The binder covers a largely helical surface on the ClpS core domain-containing adaptor protein of green plants (Viridiplantae). Leucine and valine side chains give this surface a nonpolar patch, with charged and amide-bearing residues around it. All structures and effects on binding described here are computed estimates, untested by experiment.

The target sequence is: MAVLTKGSGKGGGILEKPVIEKATPGRESEFDLKKSRKTAPPYRVILHNDNYNKREYVVQVLMKVIPGMTLDNAVNIMQEAHHNGMSVVIICAQADAEDHCMQLRGNGLLSSIEPAGGGC

The starting design, a 93-residue minibinder, is: SLENFMVNLFGMTKKDFKAFDKAAKEAAKNIDDDEKFNKAVLKAARILKKHKPLSKREINSLIKLWESLGDEYGENYAEAMIAIIEAYAELLQ

A model of the two together, with the target as the first chain:
């Protein structure tokens, strides 16, 4: 990446951004792992309405399973699913979305994922 | 369960939850007796204050949640819980 890379060289101006600033990770792998994450397409984790679970249980599960989930967001998500039939819980990389969906389902909630990129 | 929800949200002990629950039920039972109601509400709110403080946004969300839970817990209990949360918010100021 690199935003606009300026050439380094003499040449006068070519360039794009400087080298890589971080196109080149210094070391092995930490950058490679992050690049893999940065290029993964985003997925929505969806919570569907259900009439079987108590509403505070739904809130508790969201806060337990989803990293960074606040009480405010969990209540809003639960209420939106109740009123509209579904709500978006979080948008994240596919592997993470699959894991969150599996954990939500394992706690008895109705959840699915879908691609969030462009075609949304 | 309600116990698990409250214990996790406030970081309280099971013992404190049982005391809280008793006070909340007493408030709901006495909803038409202002003196008994207010005493029970304040007792329950003080138990909540002993633990991790909630932010103003969290308090508002909790009130919003309980405004919708009357069909699950009974309207008197939900009203008592809202009053308790409001009293708790005042104790935090």
């Amino acid at each position: 990446m690199a935003v606009l890379t300026k050439g380094s060289g003499k040449g006068g101006g070519i360039l794009e951004k400087p080298v890589i600033e971080k196109a080149t990770p210094g070391r092995e792998s930490e950058f490679d792992l992050k690049k893999s994450r940065k290029t993964a397409p985003p997925y929505r984790v969806i919570l569907h309405n259900d009439n079987y679970n108590k509403r505070e249980y739904v809130v508790q599960v969201l806060m337990k399973v989803i990293p960074g989930m606040t009480l405010d967001n969990a209540v809003n998500i639960m209420q939106e699913a109740h009123h509209n039939g579904m709500s978006v819980v979080i948008i994240c990389a596919q592997a993470d979305a699959e894991d969150h969906c599996m954990q939500l389902r394992g706690n008895g909630l109705l959840s699915s994922i879908e691609p969030a990129g462009g075609g949304c | 369960s309600l116990e698990n929800f409250m214990v996790n949200l406030f970081g309280m002990t099971k013992k404190d939850f049982k005391a809280f629950d008793k006070a909340a039920k007493e408030a709901a039972k006495n909803i038409d007796d202002d003196e008994k109601f207010n005493k029970a509400v304040l007792k329950a709110a003080r138990i909540l204050k002993k633990h991790k403080p909630l932010s103003k946004r969290e308090i508002n969300s909790l009130i919003k949640l309980w405004e919708s839970l009357g069909d699950e817990y009974g309207e008197n209990y939900a009203e008592a819980m809202i009053a308790i949360i409001e009293a708790y918010a005042e104790l935090l100021q």

The binder engages mainly through its fourth helix. Along this helix, Arg57, Glu58, Ser61 and Leu62 face the target around Leu71 and Asp72, Lys64 reaches target Asn76 and Gln79, and Leu65 rests on target Val75. Further on, binder Ser68, Leu69, Asp71, Glu72 and Tyr73 gather around target Lys54, Arg55 and Glu56. Phe5 and Leu9, from the binder's first helix, complete the interface.

Bearing the mutation Ser61 to Ala, the first candidate is predicted to bind more strongly than the starting design. Serine touches target Leu71, Asp72 and Val75 and hydrogen bonds to Asp72. Alanine keeps only the packing against Leu71 and Asp72, while binder Lys64 now meets Val75. Removing water from a hydroxyl in this partly nonpolar setting may cost more than its hydrogen bond repays. This candidate becomes the baseline.

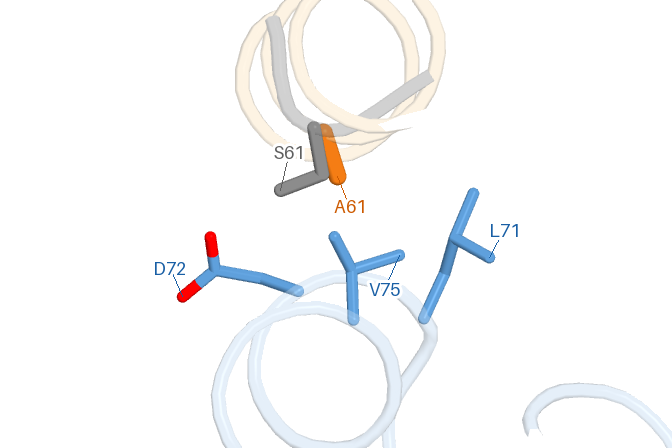
Binder Ser61 (old side chain, gray) to Ala (new side chain, orange), with target Leu71, Asp72 and Val75 in blue. In every panel, a dashed line is a polar contact in that particular model; the text goes by what most predictions agree on, which may be fewer bonds.

Upon mutation of Leu65 to Trp, the complex is expected to form far less readily. Leucine lies against target Val75, whereas the tryptophan variant cannot be placed reliably on the target. The indole may be too bulky for the space between the helices, and leucine is retained.

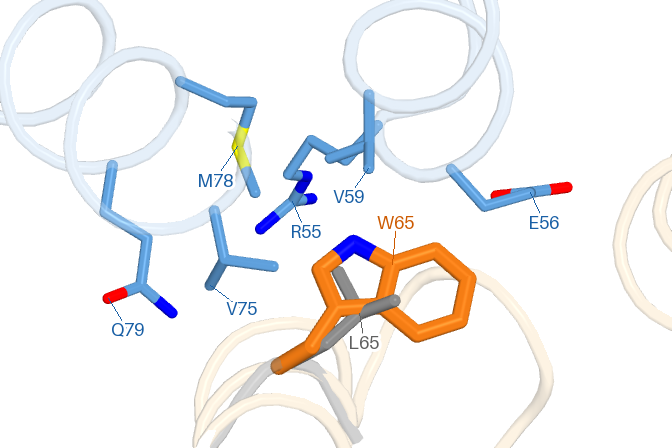
Leu65 to Trp, overlaid on the earlier design's pose, with target residues including Val59, Val75 and Met78.

The mutation Lys64 to Arg strengthens the modeled interaction. Both residues hydrogen bond to target Asn76 and make a backbone hydrogen bond to Gln79, but arginine exchanges the packing against Val75 and Gln79 for a salt bridge with Asp72. Its broad guanidinium group plausibly suits these neighboring polar groups. Although binder Phe5 loses contact with target Leu71, Arg64 joins Ala61 in the baseline.

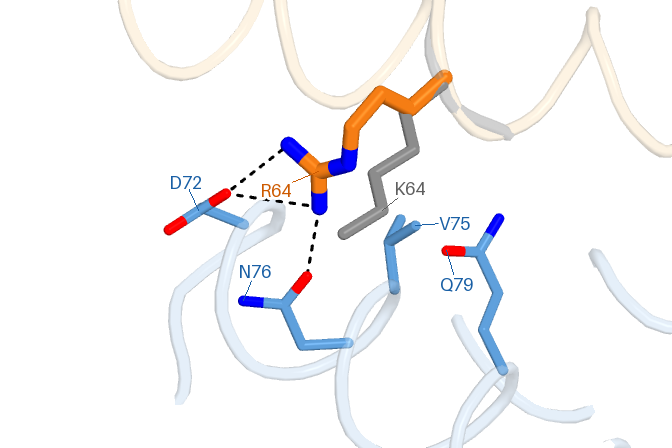
Lys64 to Arg, with target Asp72, Val75, Asn76 and Gln79.

Relative to this baseline, Arg64 to His is computed to disfavor complex formation. The salt bridge and hydrogen bonds disappear, leaving a glancing contact with target Gln79. Histidine, shorter and mostly neutral, probably lacks both the reach and the charge to replace arginine.

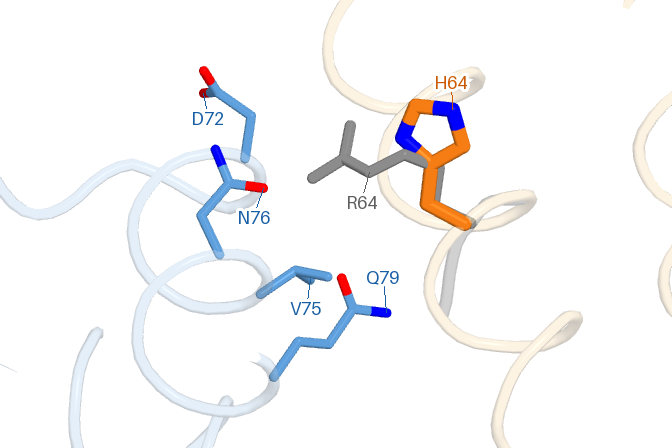
Arg64 to His, with target Asp72, Val75, Asn76 and Gln79.

The next candidate changes Arg57 to Lys, and the predicted outcome is essentially no change. Lysine still lies against target Asp72 but does not form arginine's salt bridge, which suggests that this ion pair contributes little. The baseline keeps Arg57.

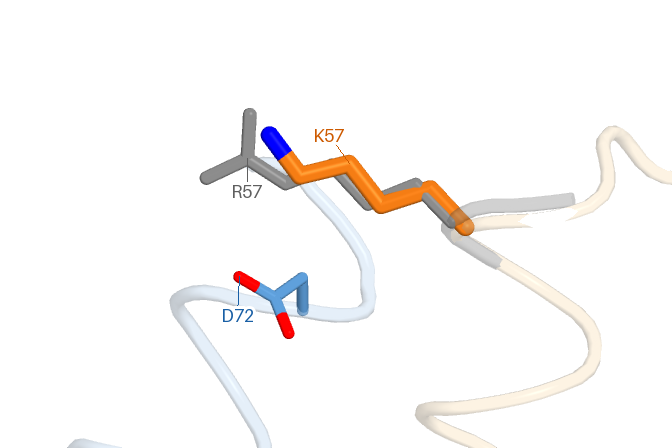
Arg57 to Lys, beside target Asp72.

Taken on its own, Leu65 to Val is predicted to disfavor binding sharply. No dependable bound arrangement emerges, so the new contacts are unknown. Valine is hydrophobic, but it is shorter than leucine and less suited to a helix, and it may fail to reach target Val75.

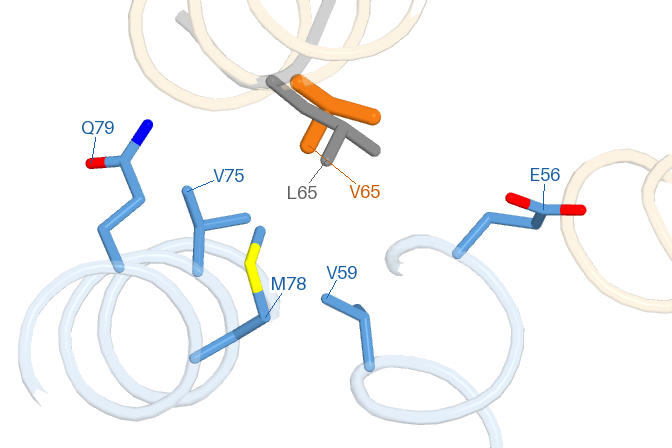
Leu65 to Val, with target residues including Val59, Val75 and Met78.

With Arg64 mutated to Asp, the binder is expected to hold the target less strongly. Like histidine, aspartate only grazes target Gln79 and gives up the bonds to Asp72, Asn76 and Gln79. Its negative charge may also be unwelcome near Asp72, although lost reach and positive charge could account for both results.

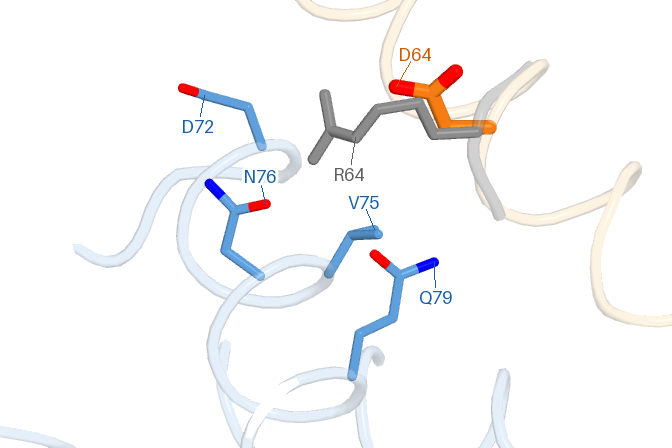
Arg64 to Asp, with target Asp72, Val75, Asn76 and Gln79.

After mutation of Arg57 to Asn, the modeled complex forms about as readily. Asparagine leaves target Asp72 and finds no lasting partner, while binder Phe5 picks up a contact with target Gln60. Position 57 thus appears tolerant, perhaps because binder Arg64 already pairs with Asp72. The baseline is unchanged.

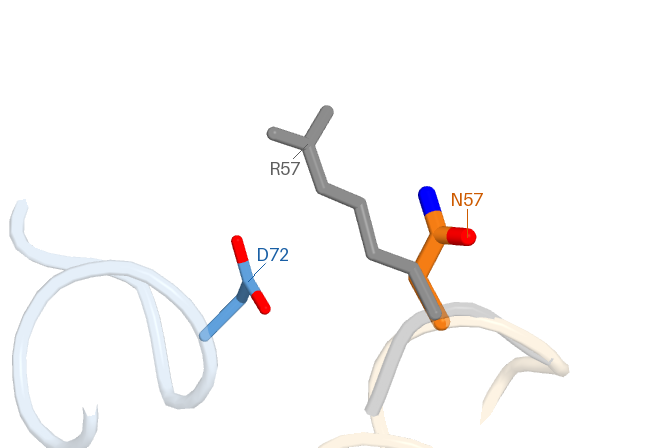
Arg57 to Asn, beside target Asp72.

The computed effect of Leu65 to Phe is to weaken the interaction greatly. In place of leucine's contact with target Val75, there is again no trustworthy model of the complex. Hydrophobicity alone seems insufficient here, and a flat, rigid ring may fit poorly where a branched aliphatic chain fits well.

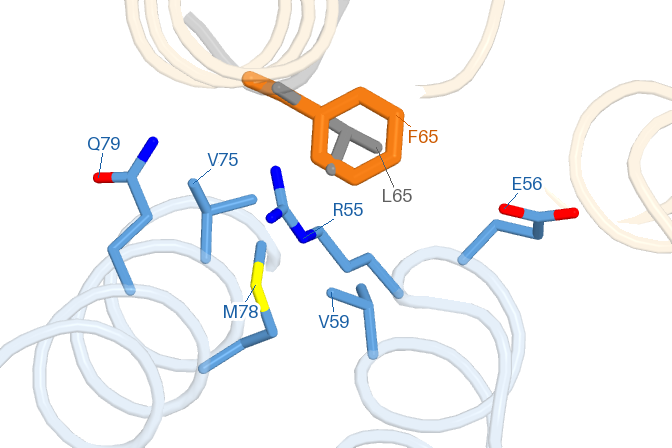
Leu65 to Phe, with target residues including Arg55, Val59 and Val75.

Compared with the baseline, the reversion of Ala61 to Ser is predicted to disfavor complex formation strongly. Serine preserves the contacts with target Leu71 and Asp72 and restores the hydrogen bond to Asp72, and binder Arg64 gains a hydrogen bond to target Gln79. These contacts do not explain the size of the decline, but its direction agrees with a penalty for burying a hydroxyl.

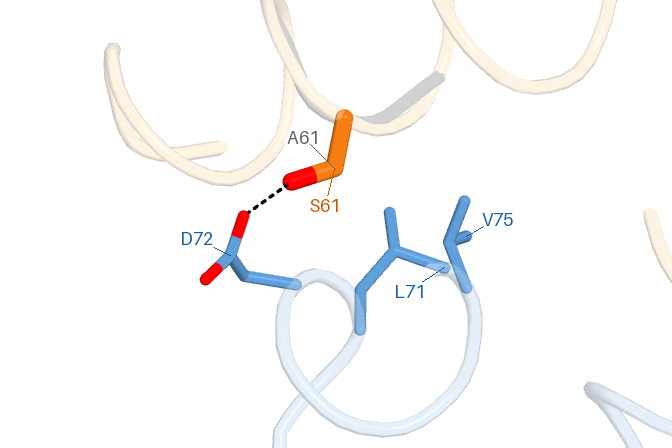
Ala61 to Ser, with target Leu71, Asp72 and Val75.

Another candidate changes Ala61 to Thr, and the expected result is a decline in binding. Threonine adds a contact with target Val75 and a hydrogen bond to Asp72, and binder Arg64 again gains a bond to target Gln79. The hydroxyl may carry the same cost as in serine, partly offset by a methyl group that suits the nonpolar surroundings. Alanine stays.

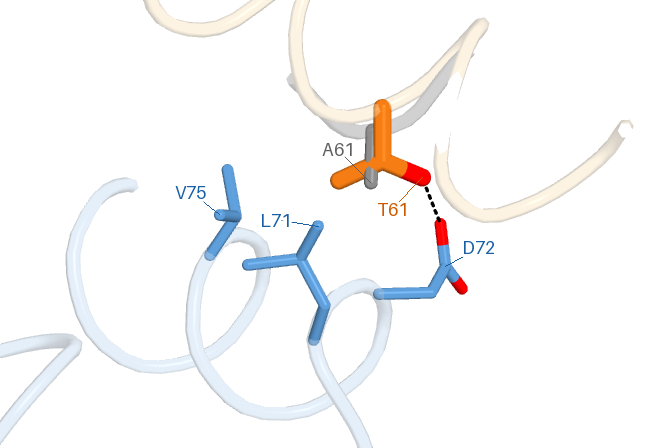
Ala61 to Thr, with target Leu71, Asp72 and Val75.

By itself, Ala87 to Glu appears neutral for predicted binding. This position lies in the binder's fifth helix, where neither side chain maintains contact with the target, so the added charge presumably has nothing there to act on. The mutation is not carried forward.

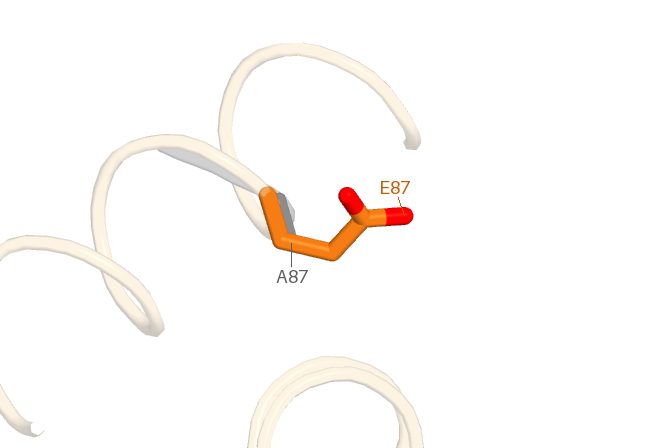
Ala87 to Glu, with no target residue near enough to be drawn.

Carrying the mutation Asp71 to Tyr, the binder is computed to bind far less strongly. Aspartate forms a salt bridge with target Arg55, whereas tyrosine makes no persistent contact. The neighboring binder Glu72 also loses its packing against Arg55 and its hydrogen bond to that residue's backbone. Binder Phe5 regains target Leu71, but this apparently cannot make up for loosening the acidic grip on Arg55.

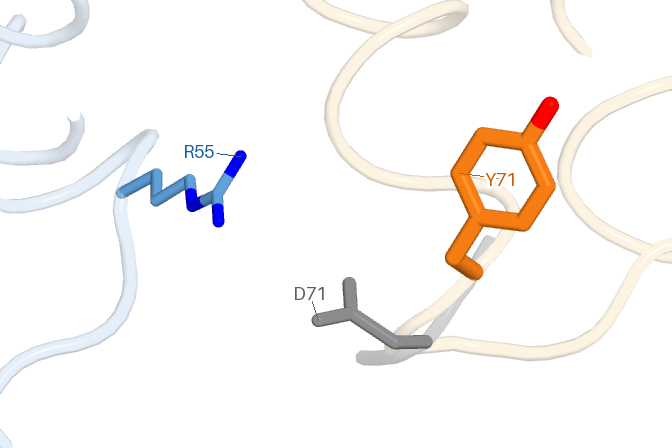
Binder Asp71 to Tyr, beside target Arg55.

Upon mutation of Leu65 to Asp, the complex is predicted to form much less readily. The candidate has no reliable bound position from which to read contacts. A likely cause is that a carboxylate, which strongly prefers water, replaces the hydrocarbon that covers target Val75.

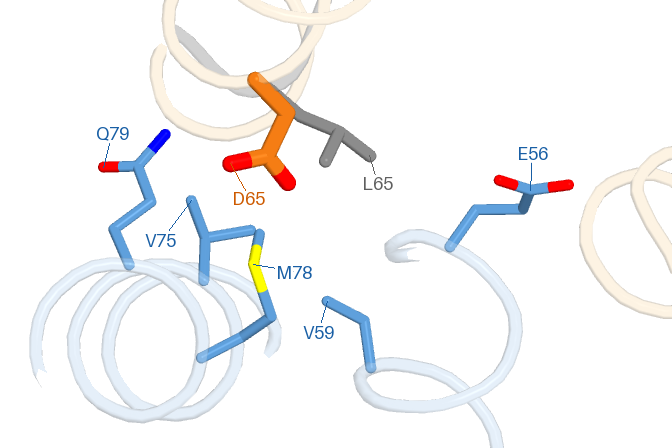
Leu65 to Asp, overlaid on the earlier design's pose, with target residues including Glu56, Val59 and Val75.

The mutation Leu69 to Met strengthens the predicted interaction. Leucine rests against target Arg55, and methionine extends this contact to Glu56. Its longer, unbranched and flexible chain may follow the aliphatic portions of these charged residues more closely. Met69 enters the baseline.

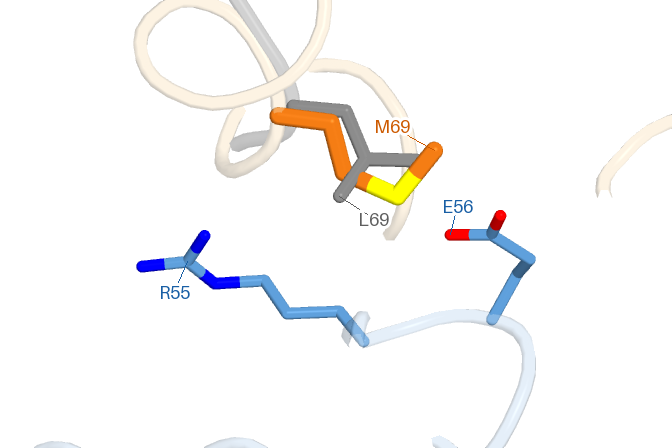
Leu69 to Met, with target Arg55 and Glu56.

Relative to the updated baseline, Glu58 to Leu is expected to disfavor complex formation heavily. Both side chains touch target Leu71, and the only contact lost is between binder Phe5 and target Val59. The contacts do not readily explain so large an effect, and glutamate is kept.

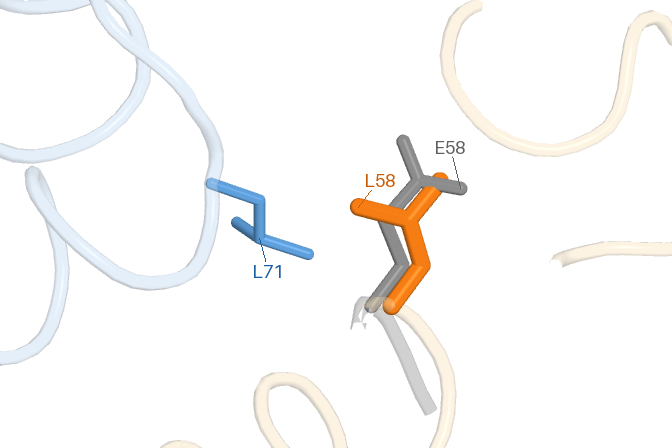
Glu58 to Leu, beside target Leu71.

The best design of the series combines Ser61 to Ala, Lys64 to Arg and Leu69 to Met. Its interface is modeled with confidence, and it ranks far above the starting design in predicted binding.

Its sequence is: SLENFMVNLFGMTKKDFKAFDKAAKEAAKNIDDDEKFNKAVLKAARILKKHKPLSKREINALIRLWESMGDEYGENYAEAMIAIIEAYAELLQ

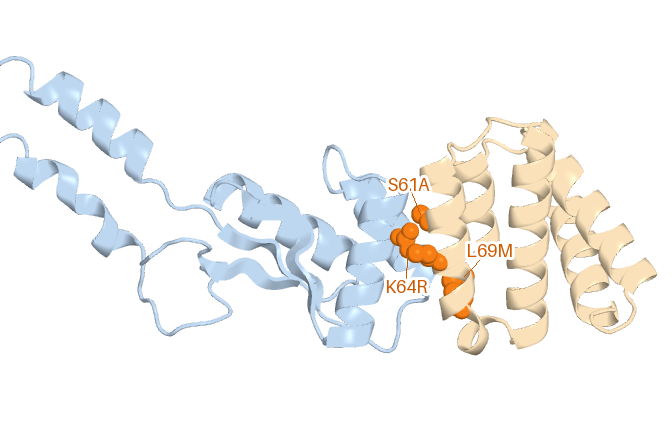
The whole final complex, with the target in pale blue, the binder in pale orange and the side chains that differ from the start as orange spheres.

The predictions favor a binder helix that fits the nonpolar patch closely and meets the surrounding charges with complementary ones. Binder position 61, against target Leu71 and Asp72, prefers a small nonpolar alanine to serine or threonine, even though both offer a hydrogen bond. Position 65, over target Val75, calls for leucine, since the smaller, aromatic and acidic replacements tested all fare far worse. Position 64 is best served by arginine, which is long enough to engage target Asp72 and Asn76, and poorly served by histidine or aspartate.

Around target Arg55 and Glu56, the models favor an acidic residue at binder position 71, alongside Glu72, and a flexible methionine at position 69. They argue against trading binder Asp71 for tyrosine, or binder Glu58 for leucine despite its nonpolar partner. Binder positions 57 and 87 accept the mutations tested with little predicted effect, and so appear to offer the most freedom.